# Designing a nanobody against a phage DNA packaging protein

Our target is a phage DNA packaging protein, or possibly one domain of it. The site we are looking at spans helical residues, a pair of strands and a loop near the C-terminus.

Here is the target: MPDYAFYRESYLGEDIPEAQFPRFLRRAEAELARMRDVYAVAPRPGLDPDNAEAMALCAIADAVYEFAQEDEARGLSGMTVGSVSESYTAPPELCATTLALRAAHYRHEAGYYLQIGRWLPHA

And here is the starting nanobody: QVQLQESGGGLVQAGGSLRLSCAGSGRTSGIDIVAWFRQAPGKEREFVSSILTSNNFTVYRDSVKGRFTIARDNAANAVYLQMNSLKPEDTAVYYCAAFDSRRDESYWGQGTQVTVSS

Here is the predicted structure of the unmutated complex.
């Protein structure tokens, strides 16, 4: 699994603060796990398998972070942590279409490092 | 055409072990990935483990890491799933699947039942 040093020095990530990286990495792991339920996922040829997976996780983590920032801005514009009530509502309702588009985006980002095919359903 | 045949399922007590086999026949030389999936009643099919045929790189679902081991026997044209420390939540029909990335085609076995009693 990538650590923050890998994120900064190998993946060259700049967006996720160190304190938040474990949280967004865990979300990225969940997204990659969901991909494997539907898609045949393998390292792209010529890449070291462990490195390819770590790079893909960093790419997904960046995308999850970006969407989280967008969601906060839409639902929480002007709020600050600490001096503001923690009773804010959940981010704006995410419809099935939005979630599907985000899943496709994560798959696209992982695709720079991973080969992604489609499993057909069992009869 | 690729045909897959699973075997090795059965009834076992919690903490026990089973070894599943997936025997391949037909034009298997184009297969890039072999995977095990499972589906419990009332649940969606889920990924369990996979092995890359080129270099034997393996992936495991988090809930089975350390308990399950996938391995390939190229001479036997077979893939195995060794399942140790089985839990009732491992109860499912287990499917072997193979993917040919050049043809963008997948092949599935018929499944083998694994039942883990408490």
């Amino acid at each position: 699994m990538p650590d923050y040093a890998f994120y900064r020095e190998s993946y060259l990530g700049e967006d996720i603060p160190e304190a938040q990286f474990p949280r967004f990495l865990r979300r990225a792991e969940a997204e990659l796990a969901r991909m494997r339920d539907v898609y045949a996922v393998a390292p792209r040829p010529g890449l070291d398998p462990d490195n390819a997976e770590a790079m893909a996780l960093c790419a997904i983590a960046d995308a999850v972070y970006e969407f989280a920032q967008e969601d906060e801005a839409r639902g929480l514009s002007g709020m600050t942590v600490g001096s503001v009530s923690e009773s804010y509502t959940a981010p704006p309702e995410l419809c099935a279409t939005t979630l599907a588009l985000r899943a496709a985006h994560y798959r696209h980002e992982a695709g720079y490092y991973l080969q992604i095919g489609r499993w057909l359903p069992h009869a | 055409q690729v045909q897959l045949q699973e075997s090795g399922g059965g009834l076992v007590q919690a903490g026990g072990s089973l070894r599943l086999s997936c025997a391949g026949s037909g034009r298997t030389s184009g297969i890039d990935i072999v995977a095990w999936f499972r589906q419990a009643p009332g649940k969606e099919r889920e990924f369990v483990s996979s092995i890359l045929t080129s270099n034997n790189f393996t992936v495991y679902r988090d809930s089975v890491k350390g308990r399950f081991t996938i391995a390939r026997d190229n001479a036997a044209n077979a893939v195995y799933l060794q399942m140790n420390s089985l839990k009732p939540e491992d109860t499912a029909v287990y499917y072997c699947a193979a993917f040919d990335s050049r043809r963008d085609e997948s092949y599935w076995g018929q499944g083998t039942q694994v039942t883990v009693s408490s």

We number each chain sequentially, without an antibody scheme. None of these binders has been made or assayed, so every structure and outcome is computed.

At the start, the binder's CDR2 lies against target A42, P43 and P49, while CDR3 and nearby framework residues gather around target W119. A script picks the edits, applying each to the best design so far, which we call the parent sequence.

## S106T

We begin in CDR3, where binder S106 rests against target W119 and hydrogen bonds to the backbone of L120. We swap it for threonine.

This variant likely binds far more loosely than the parent sequence, and we drop it. It has no reliable docked position, so we cannot read its contacts. Threonine keeps the hydroxyl, which suggests that its extra methyl is hard to accommodate.

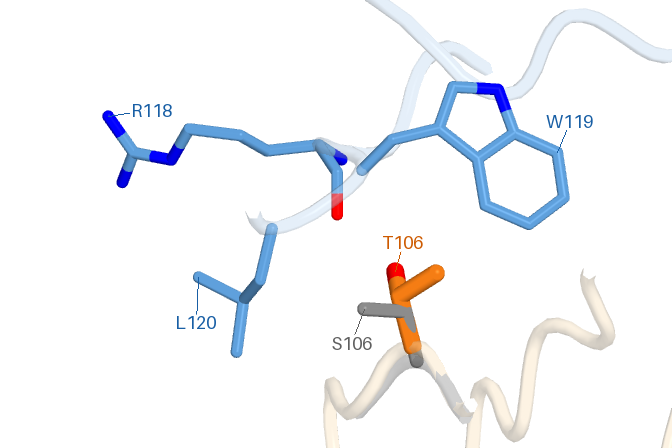
S106T is laid onto the parent's pose near target R118, W119 and L120, with the old side chain gray, the new one orange and target residues blue. Throughout, dashed lines are the polar contacts of just the one model drawn; the text goes by what most predictions agree on, which may be fewer bonds.

## S106E

Now the same serine, beside target W119 and L120, becomes glutamate.

With S106E in place, predicted binding falls sharply, so serine stays. Again the placement is uncertain. A longer, charged side chain probably fits poorly where serine tucks against the tryptophan.

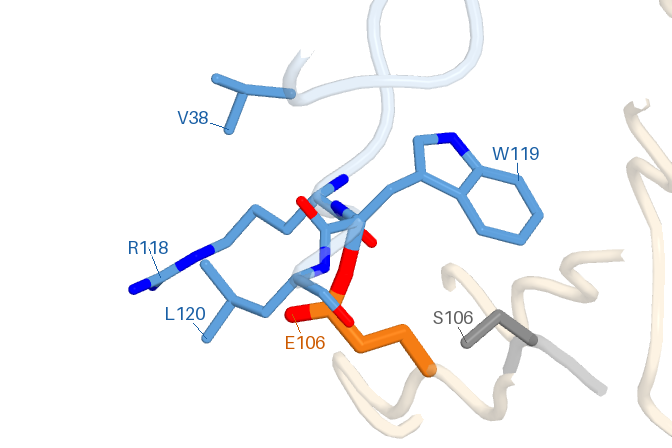
S106E is shown with target V38, R118, W119 and L120.

## F57M

Over in CDR2, binder F57 lies against target P43 and P49. We try methionine.

The short version: likely no change in binding, and the parent sequence stands. M57 keeps the contact with P49 but gives up P43. Apparently a flexible nonpolar chain can substitute for the ring here.

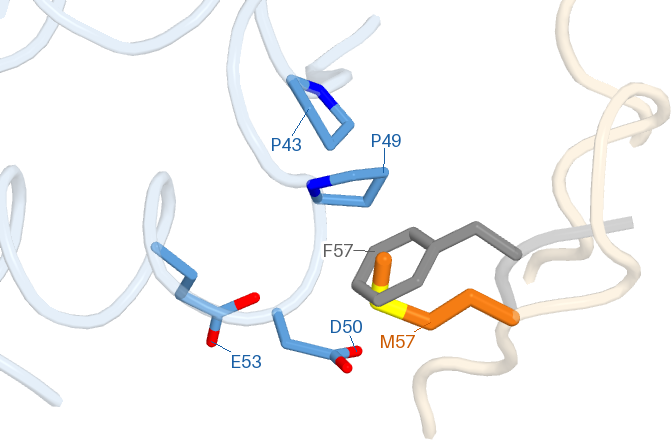
F57M is shown with target P43, P49, D50 and E53.

## F57E

Next, glutamate replaces that phenylalanine on target P43 and P49.

As a result, predicted affinity is lost, and we discard the edit. E57 no longer packs on the prolines, and it sits close to target D50 and E53. We have probably traded a nonpolar contact for repulsion between negative charges.

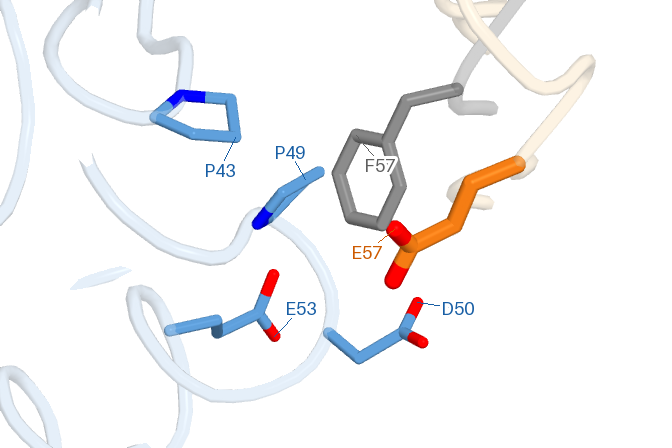
F57E appears alongside target P43, P49, D50 and E53.

## L52V and N55Y

Here CDR2 changes in two places. Binder L52, which contacts target A42 and P43, becomes valine, and N55, which just brushes P49, becomes tyrosine.

All told, this variant is predicted to bind more strongly, and it becomes the parent sequence. Yet V52 only grazes A42 and P43, and Y55 finds no consistent partner. The contacts do not explain the gain, and we cannot divide the credit between the edits.

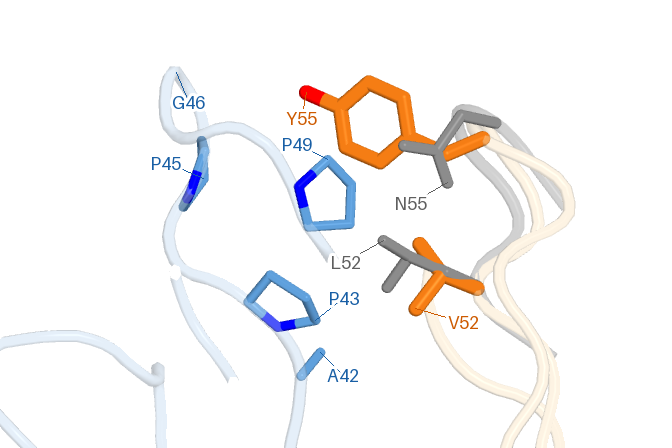
L52V and N55Y are shown with target A42, P43, P45, G46 and P49.

## F57I

We return to binder F57, on target P43 and P49, this time with isoleucine.

The affinity prediction is an improvement over the parent sequence, so F57I is carried forward. I57 retains the proline contacts. Meanwhile, binder V52 settles onto target A42 and P43, and binder I33 picks up target V41. A compact, branched hydrophobe may let its neighbors sit closer to the strand.

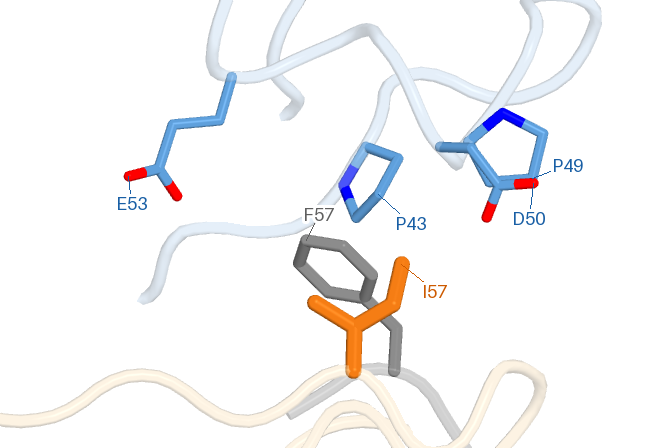
F57I is shown near target P43, P49, D50 and E53.

## S50L

Binder S50, also in CDR2, makes only glancing contact with target R36. It becomes leucine.

This binder is likely much looser than the parent sequence, and we leave it behind. L50 merely skims target V41 and A42. Binder Y55 gains target P45, but binder I33 comes away from A40, V41 and A42. The added bulk may shift how the binder sits while offering little packing in return.

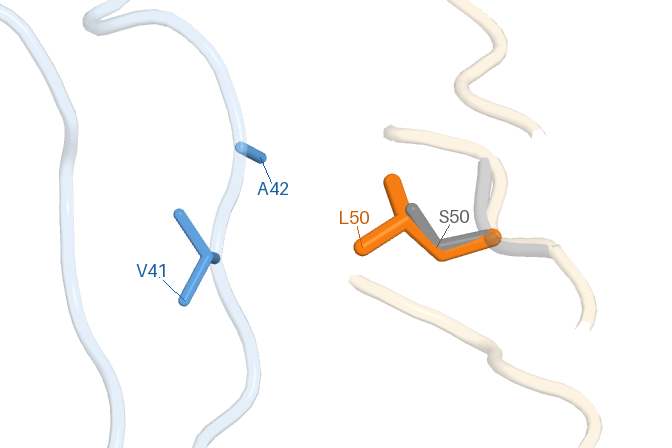
S50L is shown near target V41 and A42, with the old binder laid onto the new pose.

## S50V and S106V

Now valine replaces both binder S50, at the edge of target R36, and binder S106, against W119 and L120.

With the pair in place, modelled binding drops steeply, and we keep neither. No dependable pose emerges. Valine at 106 adds a branch and removes the hydroxyl, which is a plausible cause, but the edit at 50 could also be responsible.

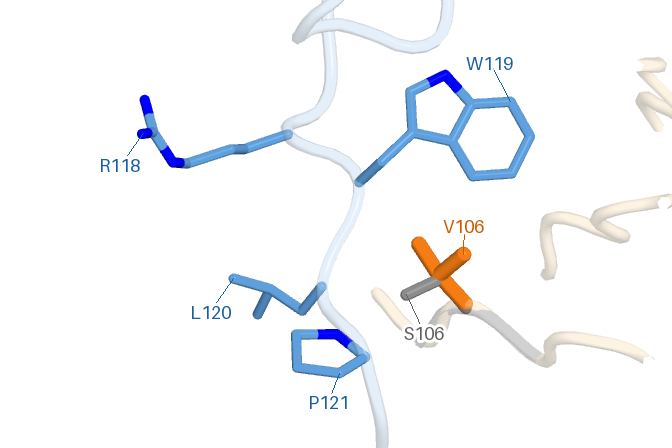
S106V is laid onto the parent's pose beside target R118, W119, L120 and P121.

## D32G

In CDR1, binder D32 lightly touches target Q115. Glycine removes its side chain.

In short, binding is likely unchanged, and we stay with aspartate. G32 has no lasting contact, suggesting that this position contributes little. The salt bridge from binder R61 to target D37 also disappears, so that bridge may not be essential.

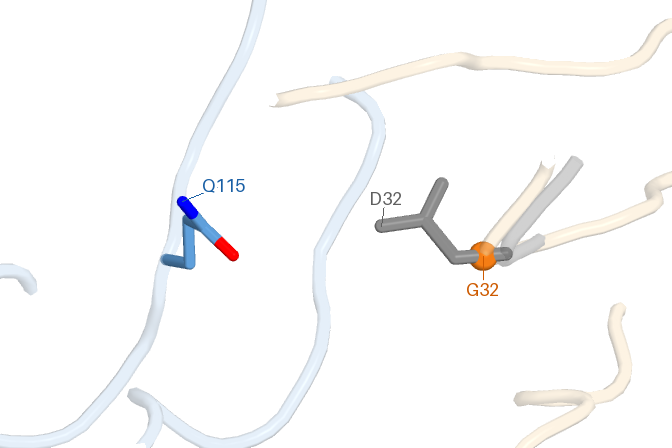
D32G is shown beside target Q115.

## F99I

Back in CDR3, binder F99 spreads across target A40, G117 and W119. We replace it with isoleucine.

The edit costs a great deal of predicted affinity, and phenylalanine stays. The variant cannot be placed with confidence. Being hydrophobic is apparently not enough here: a broad, flat ring probably covers this surface in a way that a short branched chain cannot.

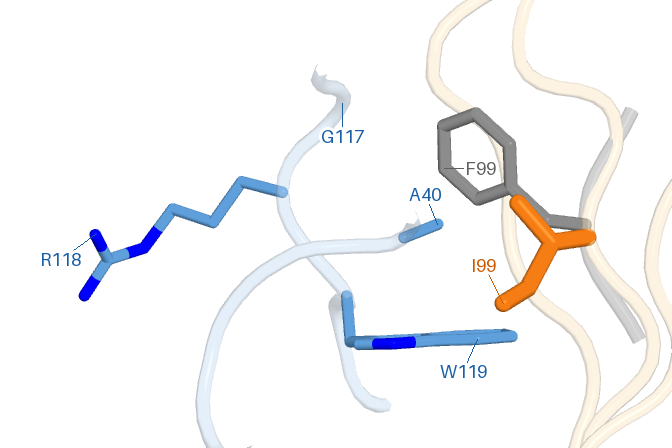
F99I is laid onto the parent's pose with target A40, G117, R118 and W119.

## Y55N

In the current parent sequence, binder Y55 has come to lie on target P43 and P49. We turn it back into asparagine.

Overall, this variant is expected to bind more weakly, so we retain tyrosine. N55 hardly reaches P49, and binder I57 loses target P43. This isolates a contribution from Y55, at least in this background. Aromatic rings pack well against proline, which is the likely reason.

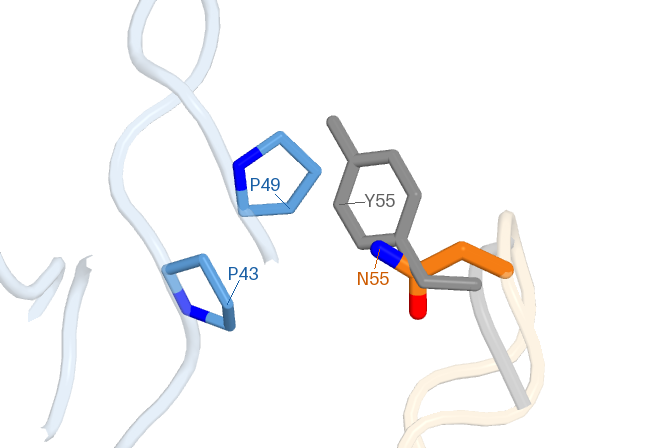
Y55N is shown with target P43 and P49.

## F99L and S106F

Binder F99, on target A40, G117 and W119, becomes leucine, while binder S106, on W119 and L120, becomes phenylalanine.

The affinity forecast is a large decline from the parent sequence, and we reject the pair. The nanobody docks differently, with L99 on target A90 and F106 on Y88, A90, P91 and L94. These contacts probably reflect a lost fit around W119, although we cannot pin that on either edit alone.

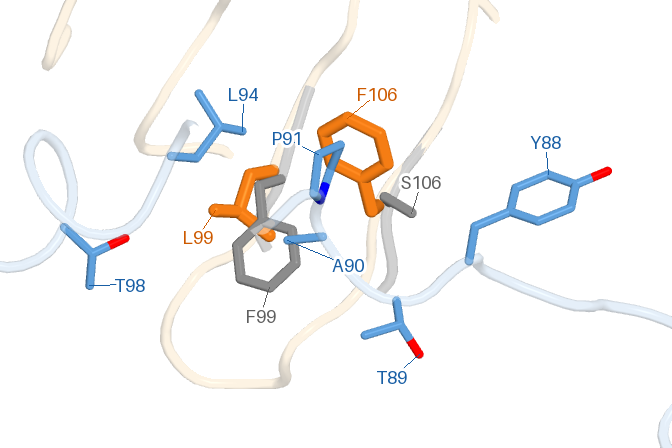
F99L and S106F are shown near target Y88, A90, P91 and L94, with the old binder laid onto the new pose.

## F99P

Now proline takes the place of binder F99 over target A40, G117 and W119.

This variant likely holds on far more loosely than the parent sequence, and goes no further. P99 reaches only W119, and binder I33 loses target A40, V41 and A42. Proline presumably covers too little surface, and it may also bend CDR3.

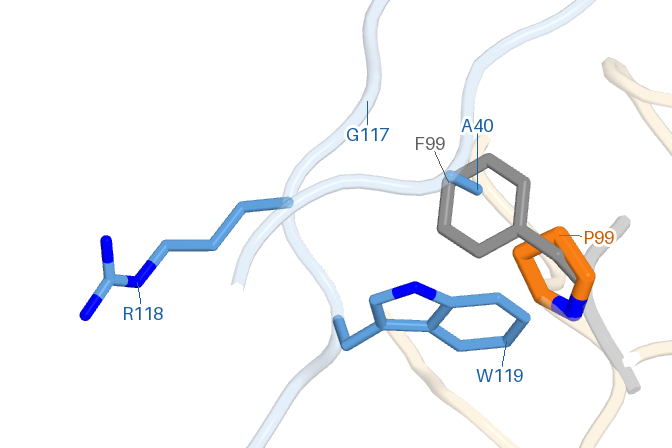
F99P is shown with target A40, G117, R118 and W119.

## S101H

Further along CDR3, binder S101 hydrogen bonds to target Q115. We make it histidine.

With S101H in place, predicted binding rises, giving us a new parent sequence. H101 packs against target A40 and Q115 and hydrogen bonds to their backbones, while binder F99 adds target R118. The imidazole ring seems well suited to linking the neighboring strands. Notice that binder I33 loses A40, V41 and A42 here too, so that loss alone cannot explain the earlier declines.

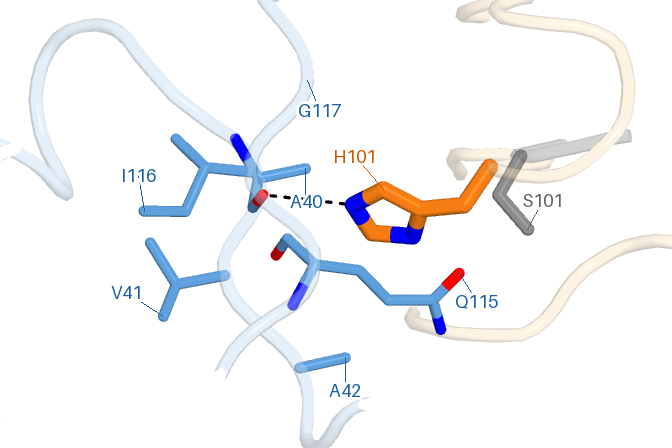
S101H is shown among target A40, V41, A42, Q115, I116 and G117.

## H101V

That histidine, packed and hydrogen bonded against target A40 and Q115, now becomes valine.

Briefly put, binding is likely worse, and histidine stays. V101 still touches Q115, but its side chain cannot hydrogen bond. Binder I33 recovers target A40, V41 and A42 without making up the difference. We infer that histidine's reach and polar nitrogens are worth more than that packing.

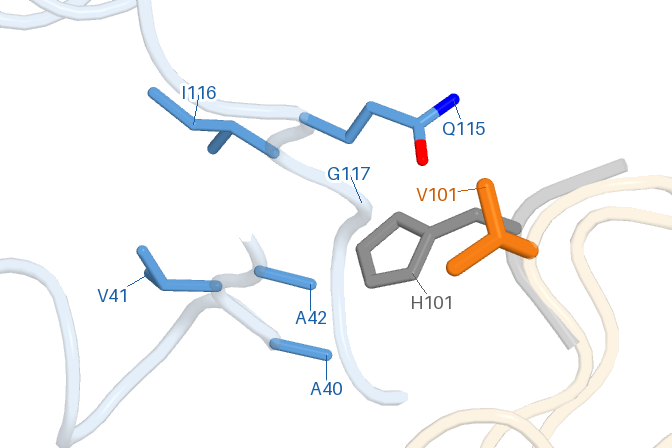
H101V appears with target A40, V41, A42, Q115, I116 and G117.

## F99Y

Binder F99 now covers target A40, G117, R118 and W119. Tyrosine adds a hydroxyl to its ring.

Predicted affinity is neither gained nor lost, and the parent sequence stands. Y99 preserves the packing and adds a hydrogen bond to the R118 backbone. The ring seems to be what counts, and the new bond may only repay the cost of taking the hydroxyl out of water.

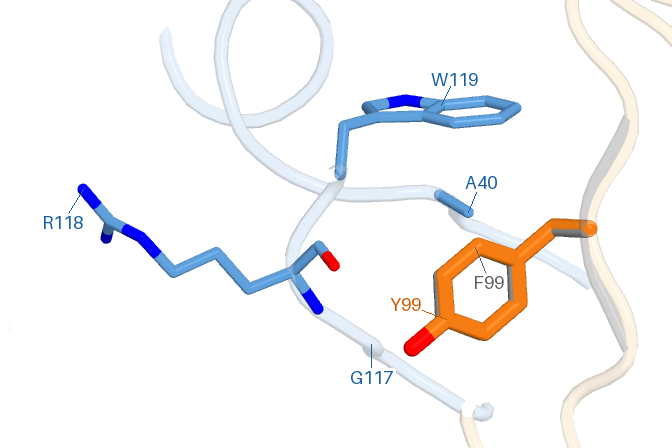
F99Y is shown against target A40, G117, R118 and W119.

## S106W

Binder S106, against target W119 and bonded to the L120 backbone, becomes tryptophan.

All told, this variant is predicted to bind far more weakly, and we keep serine. It yields no trustworthy pose. As with the other replacements here, a larger side chain probably crowds a snug spot.

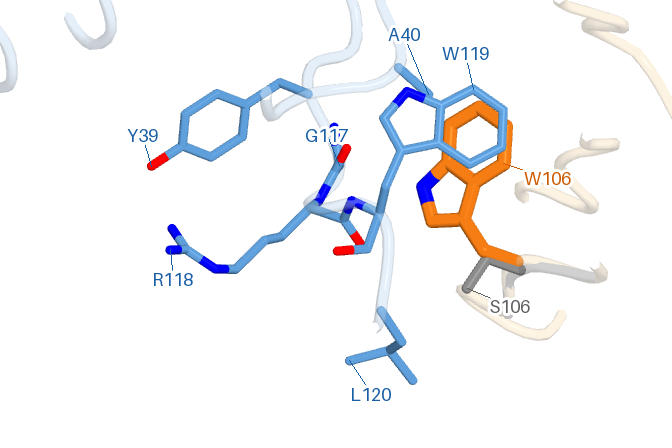
S106W is laid onto the parent's pose near target Y39, A40, G117, R118, W119 and L120.

## What this target wants

Our best design carries L52V, N55Y, F57I and S101H. It is predicted to bind far better than the start, with a confidently modelled interface.

Here is its sequence: QVQLQESGGGLVQAGGSLRLSCAGSGRTSGIDIVAWFRQAPGKEREFVSSIVTSYNITVYRDSVKGRFTIARDNAANAVYLQMNSLKPEDTAVYYCAAFDHRRDESYWGQGTQVTVSS

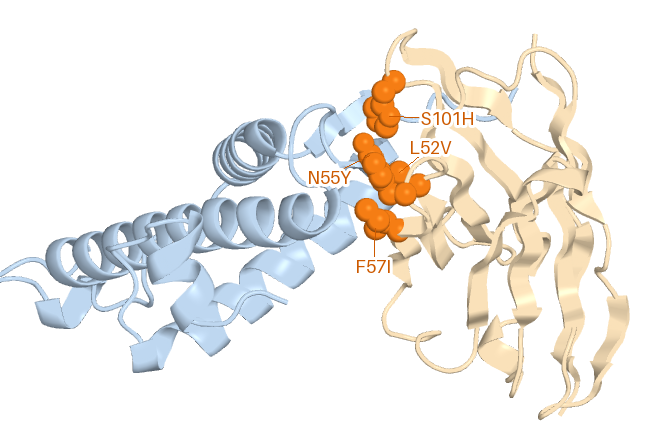
The final complex has the target in pale blue and the binder in pale orange, with side chains that differ from the start as orange spheres.

The predictions favor a close fit around target W119, supplied by binder A35, F37, A97, F99, S106 and W108. Position 99 wants an aromatic ring, either phenylalanine or tyrosine, and fares badly with isoleucine or proline. Position 106 wants serine, small and able to bond to the L120 backbone; even threonine is disfavored.

At binder position 101, they favor histidine, which both packs and hydrogen bonds against target A40 and Q115. Along target A42, P43 and P49, they favor tyrosine at binder 55 and isoleucine at 57, accompanied by a valine at 52 that was never tried alone. Binder F47, V59 and R61 meet target R36 and D37, though we never edited them.

Finally, the predictions argue against a negative charge at binder 57, near target D50 and E53, and against added bulk at 50 or 106.